# Antibody variants against a DUF222 domain-containing protein

The target is a DUF222 domain-containing protein from Mycobacteriaceae: MSSILASERDLERTIVGEALDHLNAACKEIDALSVHALTRSELHEVLSRLDAGEKRLATAQQRLLGRMVATETASPPRFDPAAVLARRLRISPAEARQRIAAAEQTSD

The starting antibody Fv, with each chain numbered sequentially, is: VH: QVQLQESGAGLVKPSETLSLTCGVAGGSFSLFEYSWIRQPPGKGLEWIGEIFGSGSANYNPSLKSRVTISVDTSKSQFSLKLSSVTAADTAVYYCAREIDSDSYGFAMEYWGQGTLVTVSS VL: DIQMTQSPSILSASVGDRVTITCRASQSIGYNLAWYQQKPGKAPTLVIYDADRLHSGVPSRFSGTESGTEFTLTISSLQPDDFATYYCQQFYGFYSTFGQGTKLEIK

Predicted starting complex, target first:
């Protein structure tokens, strides 16, 4: 049982890690884009596609935060979720609390 | 099973850049936080900084102006550059990986063996 | 900036003794603390994580406690293998810090 679960966990880690590596590579390519020759219409399409991507990523983050919030069962919790999140994401504690509150809203 | 190994020049001239690489073997590289720690001979441990898979890093404020940590996930490696070195930067340099835990807690579970870097004229 | 102050700097003890090493944080850090053991010429090894949880493979004579900003590492019956230098490390802030170390020596 535990060796099967550890094996499944390692496979999931690999799949997730590769997906995130592809995202990093895509972002690097976007950072290097030259758009000087694009028409106004083409610039709007680029902006539309970037906005849609940003919204998909935000939805994925919300789902992950919802899972993290749902797994905390201690009362009082041993760790402050906002402090942990602020450190991991390099955001302010106020922003971390806001994101956690939003995730709790959708976890019902 | 997880093994970390520091590599790089053991002797660096004053005012030059110290450069080290840590190779990670025997487990998943992605989704873990990695750190650099140093220890001057006969002295305590000093945290240099950490890096995430995103390429974001946190640095010891006393070193921040001189330190860069980077990651290359395709090679399962992360690196340290410390510029403008002096004799005070002579230390054993360790790389480390965070604990594999279901909790929010942190700790450095796996450490490299360490490599001595001497800053000498 | 979160400072970690260890005491004592040097602790002399005999095999079989109960020993306690203390680490004090300059502010509340919750359970964001680890303890490490380091023998001469070797890398540190993890003993305690999350302030009071024993790392896999560490003997049960080791334990950790948290009380406000005070953290302890206790060895209930000291063995020859336990003579080493011990460090605490906090992970609460945006950057981590170590205590200055406690050298545990044979009396």
């Amino acid at each position: 049982m535990s060796s099967i679960l550890a094996s499944e966990r390692d496979l999931e880690r690999t799949i997730v890690g590769e997906a995130l590596d592809h995202l990093n590579a895509a972002c690097k390519e976007i950072d290097a884009l030259s758009v000087h020759a694009l028409t106004r219409s083409e610039l709007h399409e680029v902006l539309s596609r970037l906005d849609a991507g940003e919204k998909r990523l935000a939805t994925a983050q919300q789902r992950l935060l919802g899972r993290m919030v749902a797994t905390e069962t201690a009362s009082p919790p041993r760790f402050d979720p906002a402090a942990v999140l602020a450190r991991r994401l390099r955001i302010s504690p106020a922003e971390a609390r806001q994101r956690i509150a939003a995730a709790e809203q959708t976890s019902d | 099973q997880v093994q970390l190994q520091e590599s790089g020049a053991g002797l660096v001239k004053p005012s030059e850049t110290l450069s080290l690489t840590c190779g990670v073997a025997g487990g998943s590289f992605s989704l873990f936080e990695y750190s650099w720690i140093r220890q001057p001979p006969g002295k305590g441990l000093e945290w240099i900084g950490e890096i995430f898979g995103s390429g974001s890093a946190n640095y010891n404020p006393s070193l921040k102006s001189r330190v860069t940590i980077s990651v290359d996930t395709s090679k399962s490696q992360f690196s340290l550059k410390l510029s403008s070195v002096t004799a005070a930067d002579t230390a054993v340099y360790y790389c480390a990986r965070e604990i594999d835990s279901d909790s929010y807690g942190f700790a450095m579970e796996y450490w490299g063996q360490g490599t001595l870097v001497t800053v000498s004229s | 900036d979160i400072q970690m102050t260890q005491s004592p700097s040097i602790l002399s003890a005999s095999v079989g003794d109960r020993v306690t090493i203390t680490c004090r944080a300059s502010q509340s850090i919750g359970y964001n603390l680890a303890w490490y053991q380091q023998k001469p010429g070797k890398a540190p090894t993890l003993v305690i994580y999350d302030a009071d949880r024993l790392h896999s493979g560490v003997p049960s004579r080791f334990s950790g406690t948290e009380s406000g900003t005070e953290f302890t590492l206790t060895i209930s019956s000291l063995q020859p293998d336990d003579f080493a230098t011990y460090y605490c490390q906090q992970f609460y802030g945006f950057y981590s810090t170590f205590g200055q170390g406690t050298k545990l020596e044979i009396k």

All structures and outcomes here are computed predictions, and none has been confirmed by experiment.

## 1. VH p.Phe106Tyr / VL p.Asp50Gln

Consider VH p.Phe106Tyr / VL p.Asp50Gln. Relative to the starting design, our first incumbent, predicted affinity is about unchanged. In CDR-H3, Phe106 rests against target Arg87 and Arg88, whereas tyrosine only grazes Val84 and Arg87. Nearby, VH Tyr104 loses its hydrogen bond to the backbone of target Met68. In CDR-L2, Gln50 meets target Arg78 and Phe79 just as aspartate does. Neither replacement is kept.

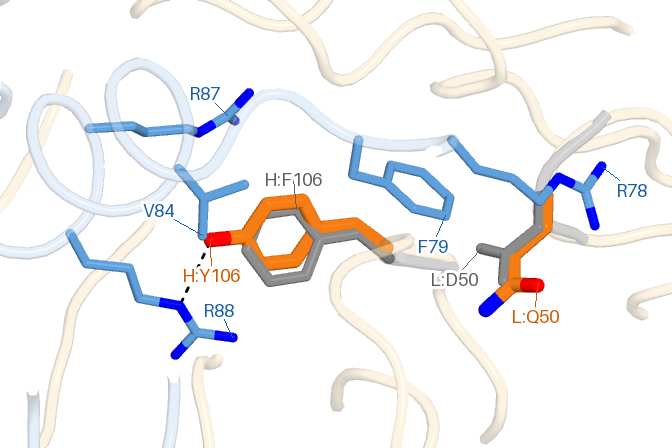
VH p.Phe106Tyr / VL p.Asp50Gln, with old side chains in gray, new ones in orange, and target Arg78, Phe79, Val84, Arg87 and Arg88 in blue. The close-ups each come from a single predicted structure, whose polar contacts are dashed; some don't hold up in repeat predictions, and the text doesn't count them.

## 2. VH p.Ser28His

Predicted affinity for the VH p.Ser28His mutant goes up. Serine at this CDR-H1 position scarcely reaches Asp10, Arg13 and Thr14 on a target helix. Histidine lies against all three and hydrogen-bonds to Asp10, while VH Asp100 gains a salt bridge to target Arg9. The polar ring probably supplies reach that serine lacks. This mutant becomes the incumbent.

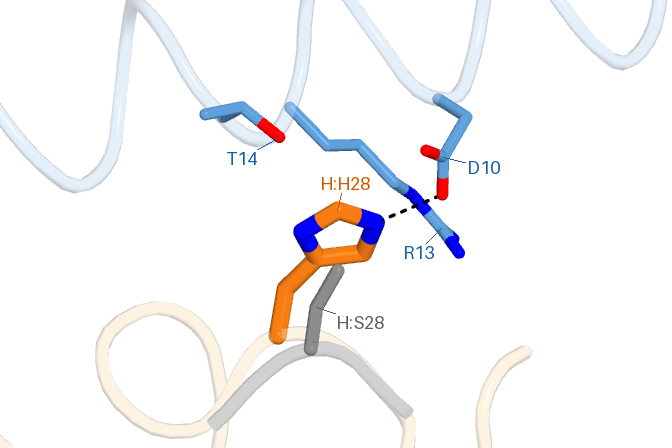
VH p.Ser28His beside target Asp10, Arg13 and Thr14.

## 3. VH p.His28Arg

Should VH p.His28Arg be adopted, the target is expected to be held more weakly. Arginine retains contact with target Arg13 but gives up Asp10 and Thr14. VH Ser30, Leu31 and Asp100 also lose their respective contacts with target Asp21, Arg13 and Arg9. A long cation may sit poorly beside another arginine. His28 stays.

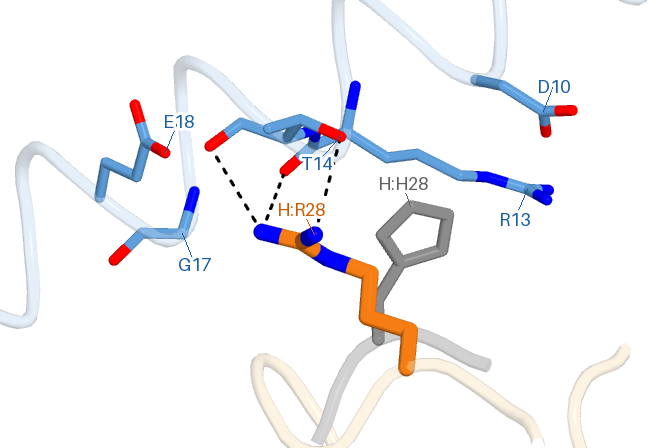
VH p.His28Arg with target Asp10, Arg13, Thr14, Gly17 and Glu18.

## 4. VH p.Phe106Ala

The binder with VH p.Phe106Ala is predicted to bind about as avidly as the incumbent. Phenylalanine leans on target Arg88, which alanine hardly reaches. Since the whole ring can go at little cost, this contact seems to contribute less than its appearance suggests. The incumbent stands.

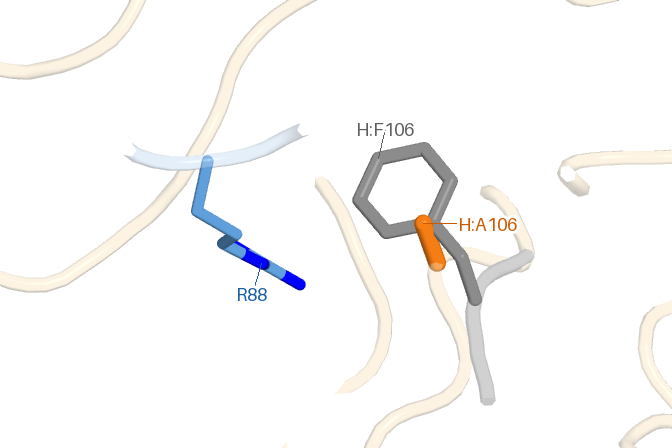
VH p.Phe106Ala beside target Arg88.

## 5. VH p.Phe32Asp

Computed against the incumbent, VH p.Phe32Asp is negative for binding. In CDR-H1, Phe32 only brushes target Arg13, and aspartate forms a salt bridge with it. However, VH Arg97 now lies near that same positive residue, and the hydrogen bonds from VH His28 to target Asp10 and VH Thr73 to target Asp21 disappear. The ring may help shape the binding loops, so a new salt bridge need not repay its loss. Phe32 stays.

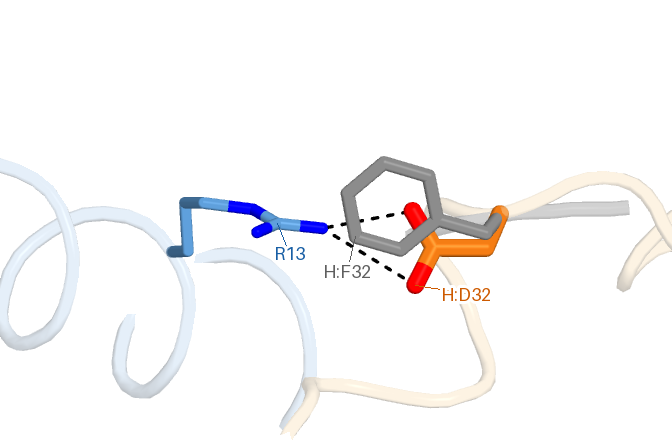
VH p.Phe32Asp beside target Arg13.

## 6. VH p.His28Lys / VL p.Phe94Glu

Mutant VH p.His28Lys / VL p.Phe94Glu is modelled as a compromised binder. Lysine contacts target Gly17 in place of Asp10, Arg13 and Thr14, and VH Thr73 loses its hydrogen bond to target Asp21. In CDR-L3, glutamate gives up the packing of Phe94 against target Ala86 and Arg87. This pair alone cannot tell us which loss matters, and neither replacement is kept.

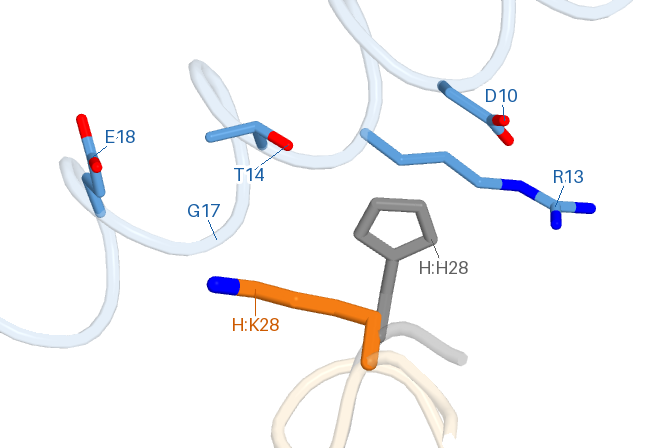
VH p.His28Lys with target Asp10, Arg13, Thr14, Gly17 and Glu18.

## 7. VL p.Phe94Thr

Consider VL p.Phe94Thr. Relative to the incumbent, predicted affinity is neither clearly raised nor lowered. Phenylalanine covers target Ala86 and Arg87, while threonine merely skims Arg87. The ring appears dispensable, which points toward VH Lys28 as the problem in mutant 6, although glutamate could carry its own penalty. The incumbent is retained.

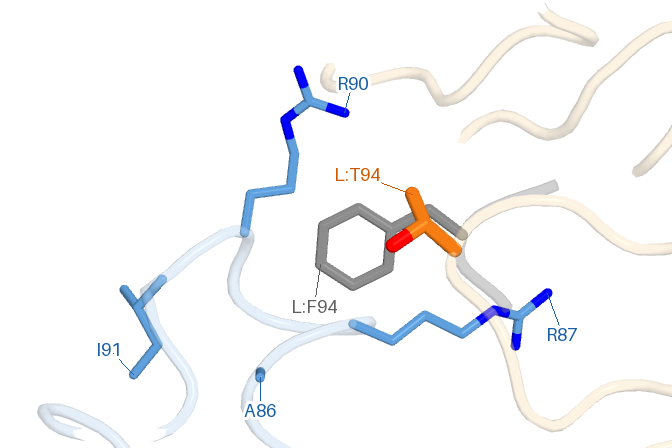
VL p.Phe94Thr with target Ala86, Arg87, Arg90 and Ile91.

## 8. VH p.Gly105Ser / VL p.Tyr95Thr

Predicted affinity for the VH p.Gly105Ser / VL p.Tyr95Thr mutant goes up. In CDR-H3, serine, like glycine, makes only glancing contact with target Phe79. In CDR-L3, Tyr95 has no steady target partner, but Thr95 hydrogen-bonds through its backbone to target Arg87. Elsewhere, VH Ser56 settles against target Arg90, and VH Tyr104 gains a hydrogen bond to target Glu72 and packing with Pro77.

These shifts suggest better seating of the loops, though neither replacement can be credited alone. Both enter the incumbent.

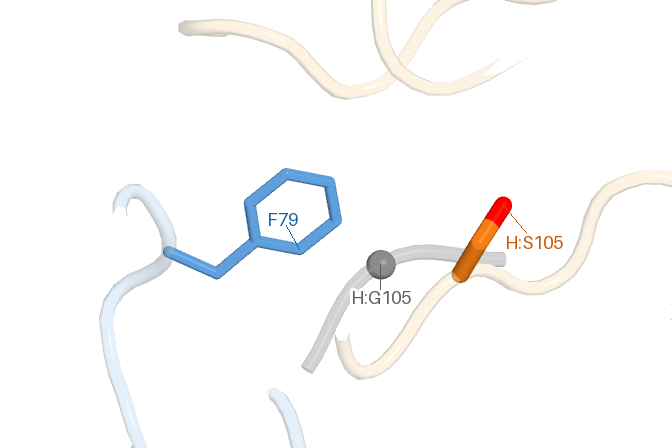
VH p.Gly105Ser beside target Phe79.

## 9. VH p.Tyr104Asp

Should VH p.Tyr104Asp be adopted, the target is expected to be held about equally tightly. Aspartate preserves packing with target Phe79 and Val84, loses Pro77 and Pro81, and trades the hydrogen bond to Glu72 for a close approach of like charges. The contacts look poorer and do not explain the level outcome. Tyr104 stays.

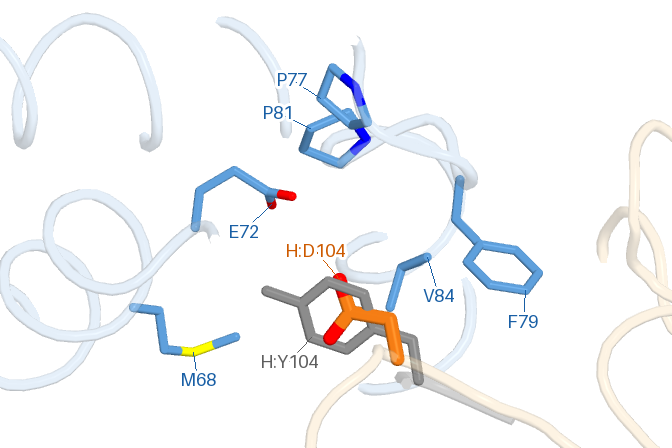
VH p.Tyr104Asp among target Glu72, Pro77, Phe79, Pro81 and Val84.

## 10. VL p.Asp50Glu / VL p.Asp52Glu

The binder with VL p.Asp50Glu / VL p.Asp52Glu is predicted to bind about as avidly as the incumbent. Before and after, CDR-L2 position 50 lies against target Phe79 and position 52 forms a salt bridge with target Arg78. This target loop apparently accommodates either length of acid. Neither replacement is carried forward.

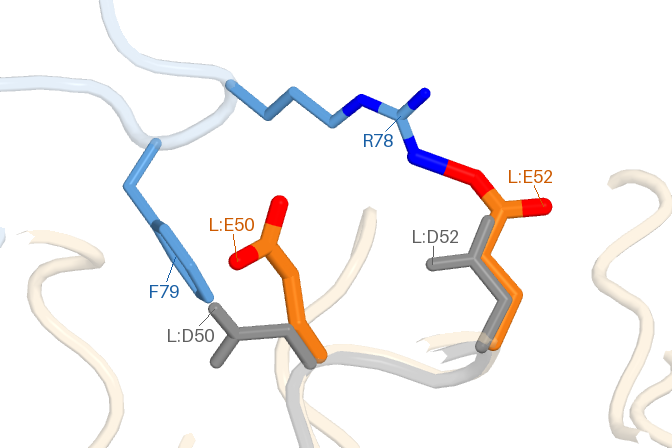
VL p.Asp50Glu / VL p.Asp52Glu beside target Arg78 and Phe79.

## 11. VH p.Phe32Asp

Computed against the incumbent that now includes VH Ser105 and VL Thr95, VH p.Phe32Asp is strongly negative for binding. The ring's faint contact with target Arg13 goes, and this time aspartate finds no steady partner. Target Arg88 exchanges its salt bridge with VH Glu98 for one with VH Glu33, and VH Tyr104 leaves target Pro77. Disruption at a distance in both backgrounds suggests a structural role for Phe32, which stays.

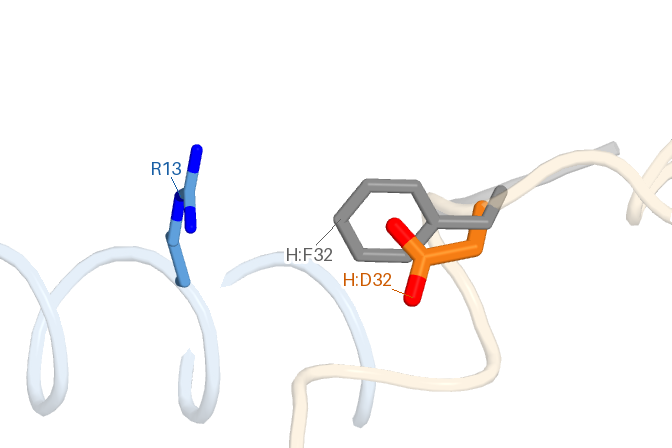
VH p.Phe32Asp shown with target Arg13.

## 12. VH p.His28Tyr

Mutant VH p.His28Tyr is modelled as a poorer binder than the incumbent. Tyrosine keeps the hydrogen bond to target Asp10 and packing with Asp10 and Arg13, but loses Thr14. VH Tyr104 also parts from target Glu72, Pro77 and Pro81. New contacts from VH Asn58 to the target Arg87 backbone and from VL Phe94 to target Pro93 apparently fail to compensate. His28 stays.

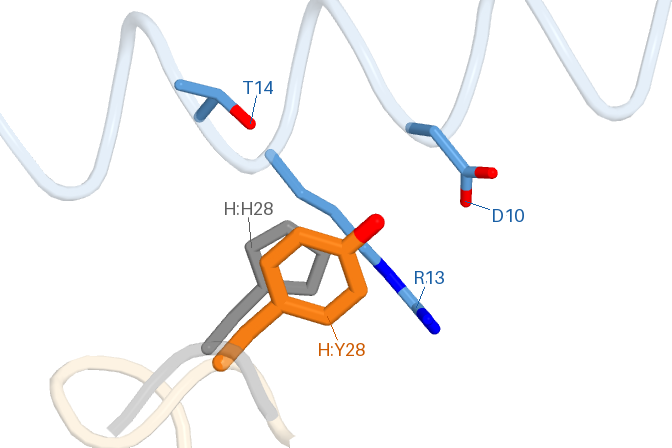
VH p.His28Tyr beside target Asp10, Arg13 and Thr14.

## 13. VH p.His28Tyr / VL p.Phe94Asn

Consider VH p.His28Tyr / VL p.Phe94Asn. Relative to the incumbent, predicted affinity is lowered. Here tyrosine reproduces all of histidine's contacts, while asparagine leaves target Ala86 and only grazes Arg87. VH Tyr104 again loses target Pro77 and Pro81. That shared loss hints that the larger ring at VH 28 alters how the Fv sits, even with the local hydrogen bond intact. Neither replacement is kept.

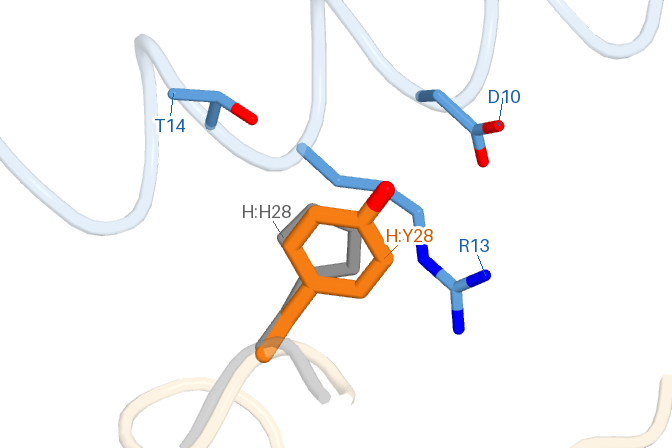
VH p.His28Tyr in the double mutant, with target Asp10, Arg13 and Thr14.

## 14. VL p.Tyr92Lys

Predicted affinity for the VL p.Tyr92Lys mutant stays about the same. Either side chain at this CDR-L3 position makes only marginal contact with target Arg87, which may explain the tolerance. VH Asn58 gains contacts with target Arg87 and Arg90, and VL Phe91 with target Phe79, without evident benefit. The incumbent stands.

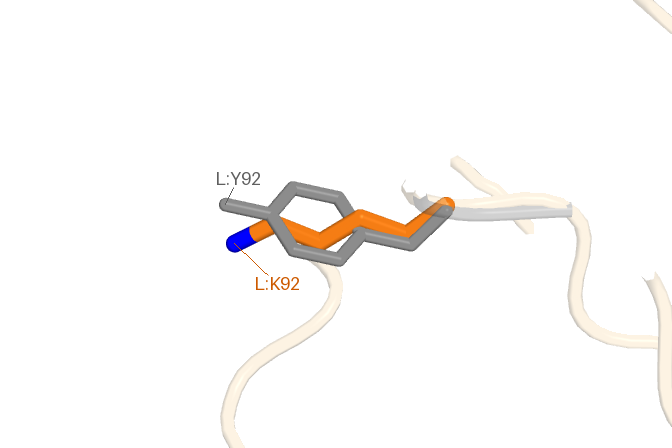
VL p.Tyr92Lys, with no target residue near enough to be drawn.

## 15. VH p.Phe52Asp / VH p.Phe106Trp

Should VH p.Phe52Asp / VH p.Phe106Trp be adopted, the target is expected to be held about as tightly as before. In CDR-H2, Phe52 presses against target Arg87 and Arg88, whereas aspartate just brushes Arg88 and Arg90. Trp106 retains phenylalanine's contacts with target Val84, Arg87 and Arg88.

VH Glu33 gains salt bridges to target Arg88 and Arg90, and Arg90 swaps its backbone partner from VH Ala57 to Ser56. Some packing with target Arg90 and Glu72 is lost. Gains and losses may cancel, and neither replacement is kept.

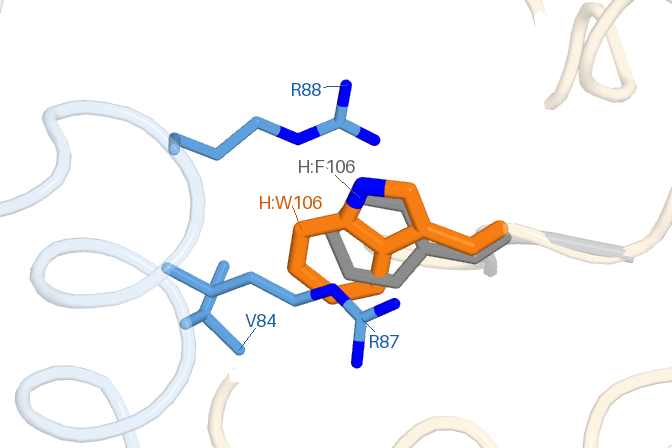
VH p.Phe106Trp beside target Val84, Arg87 and Arg88.

## 16. VL p.Asn32Val

The binder with VL p.Asn32Val is predicted to bind less avidly than the incumbent. Both side chains at this CDR-L1 position lie against target Phe79, so the contacts do not explain the decline. An aromatic neighbor is no guarantee that a more hydrophobic residue will help. Asn32 stays.

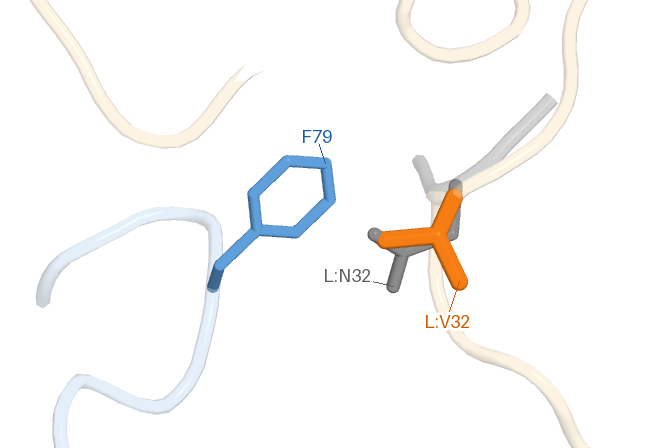
VL p.Asn32Val beside target Phe79.

## 17. VH p.Phe52Asn

Computed against the incumbent, VH p.Phe52Asn is positive for binding. Asparagine surrenders the ring's packing with target Arg87 and Arg88 and only skims Arg88 and Arg90. Meanwhile, VH Glu33 gains salt bridges to target Arg88 and Arg90, and VH Glu50 gains one to Arg90. VH Ser56 and Ala57 lose their earlier contacts with that arginine, and VH Tyr104 leaves target Pro77.

Removing the ring plausibly lets the arginines reach the binder's acids. Aspartate accompanies a similar rearrangement in mutant 15 without a net gain, and either its charge or VH Trp106 could account for the difference. Asn52 joins the incumbent.

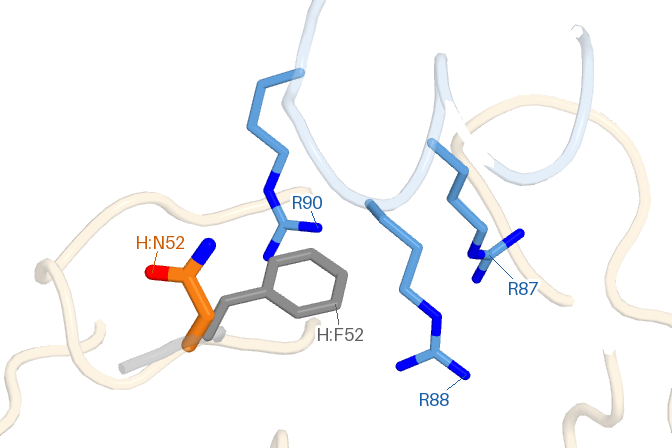
VH p.Phe52Asn beside target Arg87, Arg88 and Arg90.

## 18. VH p.Tyr104Arg

Mutant VH p.Tyr104Arg is modelled as roughly equivalent to the incumbent. Arginine loses tyrosine's contact with target Pro81, keeps Phe79 and Val84, and forms a salt bridge with Glu72. Since aspartate is also tolerated here, charge seems to matter little, and the packing shared by all three residues may suffice. Tyr104 stays.

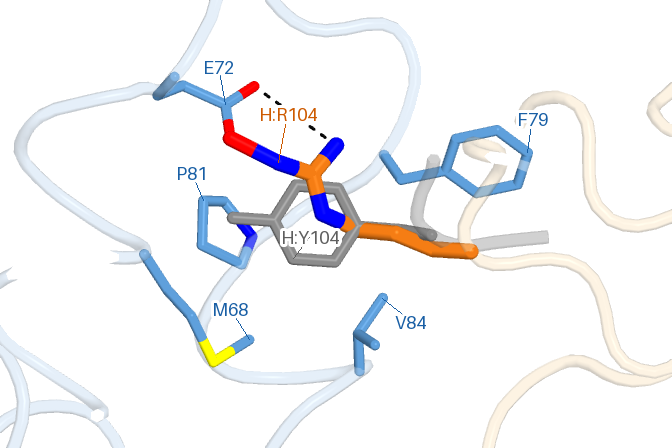
VH p.Tyr104Arg among target Met68, Glu72, Phe79, Pro81 and Val84.

## What the predictions favor

The best design carries VH p.Ser28His / VH p.Phe52Asn / VH p.Gly105Ser / VL p.Tyr95Thr. Its interface is confidently modelled, and it ranks far above the start in predicted binding.

Its sequence is: VH: QVQLQESGAGLVKPSETLSLTCGVAGGHFSLFEYSWIRQPPGKGLEWIGEINGSGSANYNPSLKSRVTISVDTSKSQFSLKLSSVTAADTAVYYCAREIDSDSYSFAMEYWGQGTLVTVSS VL: DIQMTQSPSILSASVGDRVTITCRASQSIGYNLAWYQQKPGKAPTLVIYDADRLHSGVPSRFSGTESGTEFTLTISSLQPDDFATYYCQQFYGFTSTFGQGTKLEIK

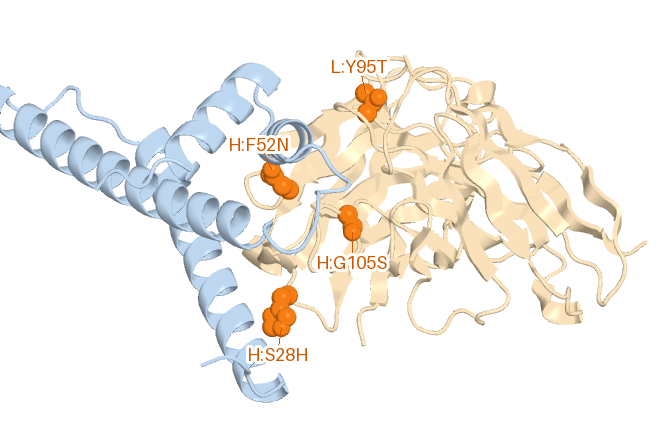
The whole final complex, with the target in pale blue, the binder in pale orange, and side chains that differ from the start as orange spheres.

The predictions favor a binder that meets this target's arginines with acids. VH Glu33, Glu50 and Glu98 engage the target cluster of Arg87, Arg88 and Arg90, VH Asp100 pairs with target Arg9 and Arg13, and VL Asp52 with target Arg78. Around the cluster, the preference is for a small, neutral asparagine at VH 52 and the combination of VH Ser105 and VL Thr95, with the CDR-L3 backbone hydrogen-bonding to target Arg87.

At target Asp10, Arg13 and Thr14, the compact polar ring of VH His28 is favored. Target Phe79 is met by VL Tyr31, Asn32 and Asp50 and by VH Tyr104. VH 104 and 106 and VL 92 and 94 accept quite different side chains with little predicted effect.

The predictions argue against arginine, tyrosine and probably lysine at VH 28, and against valine at VL 32. Above all, they disfavor aspartate in place of VH Phe32, a residue that hardly meets the target yet appears to support those that do.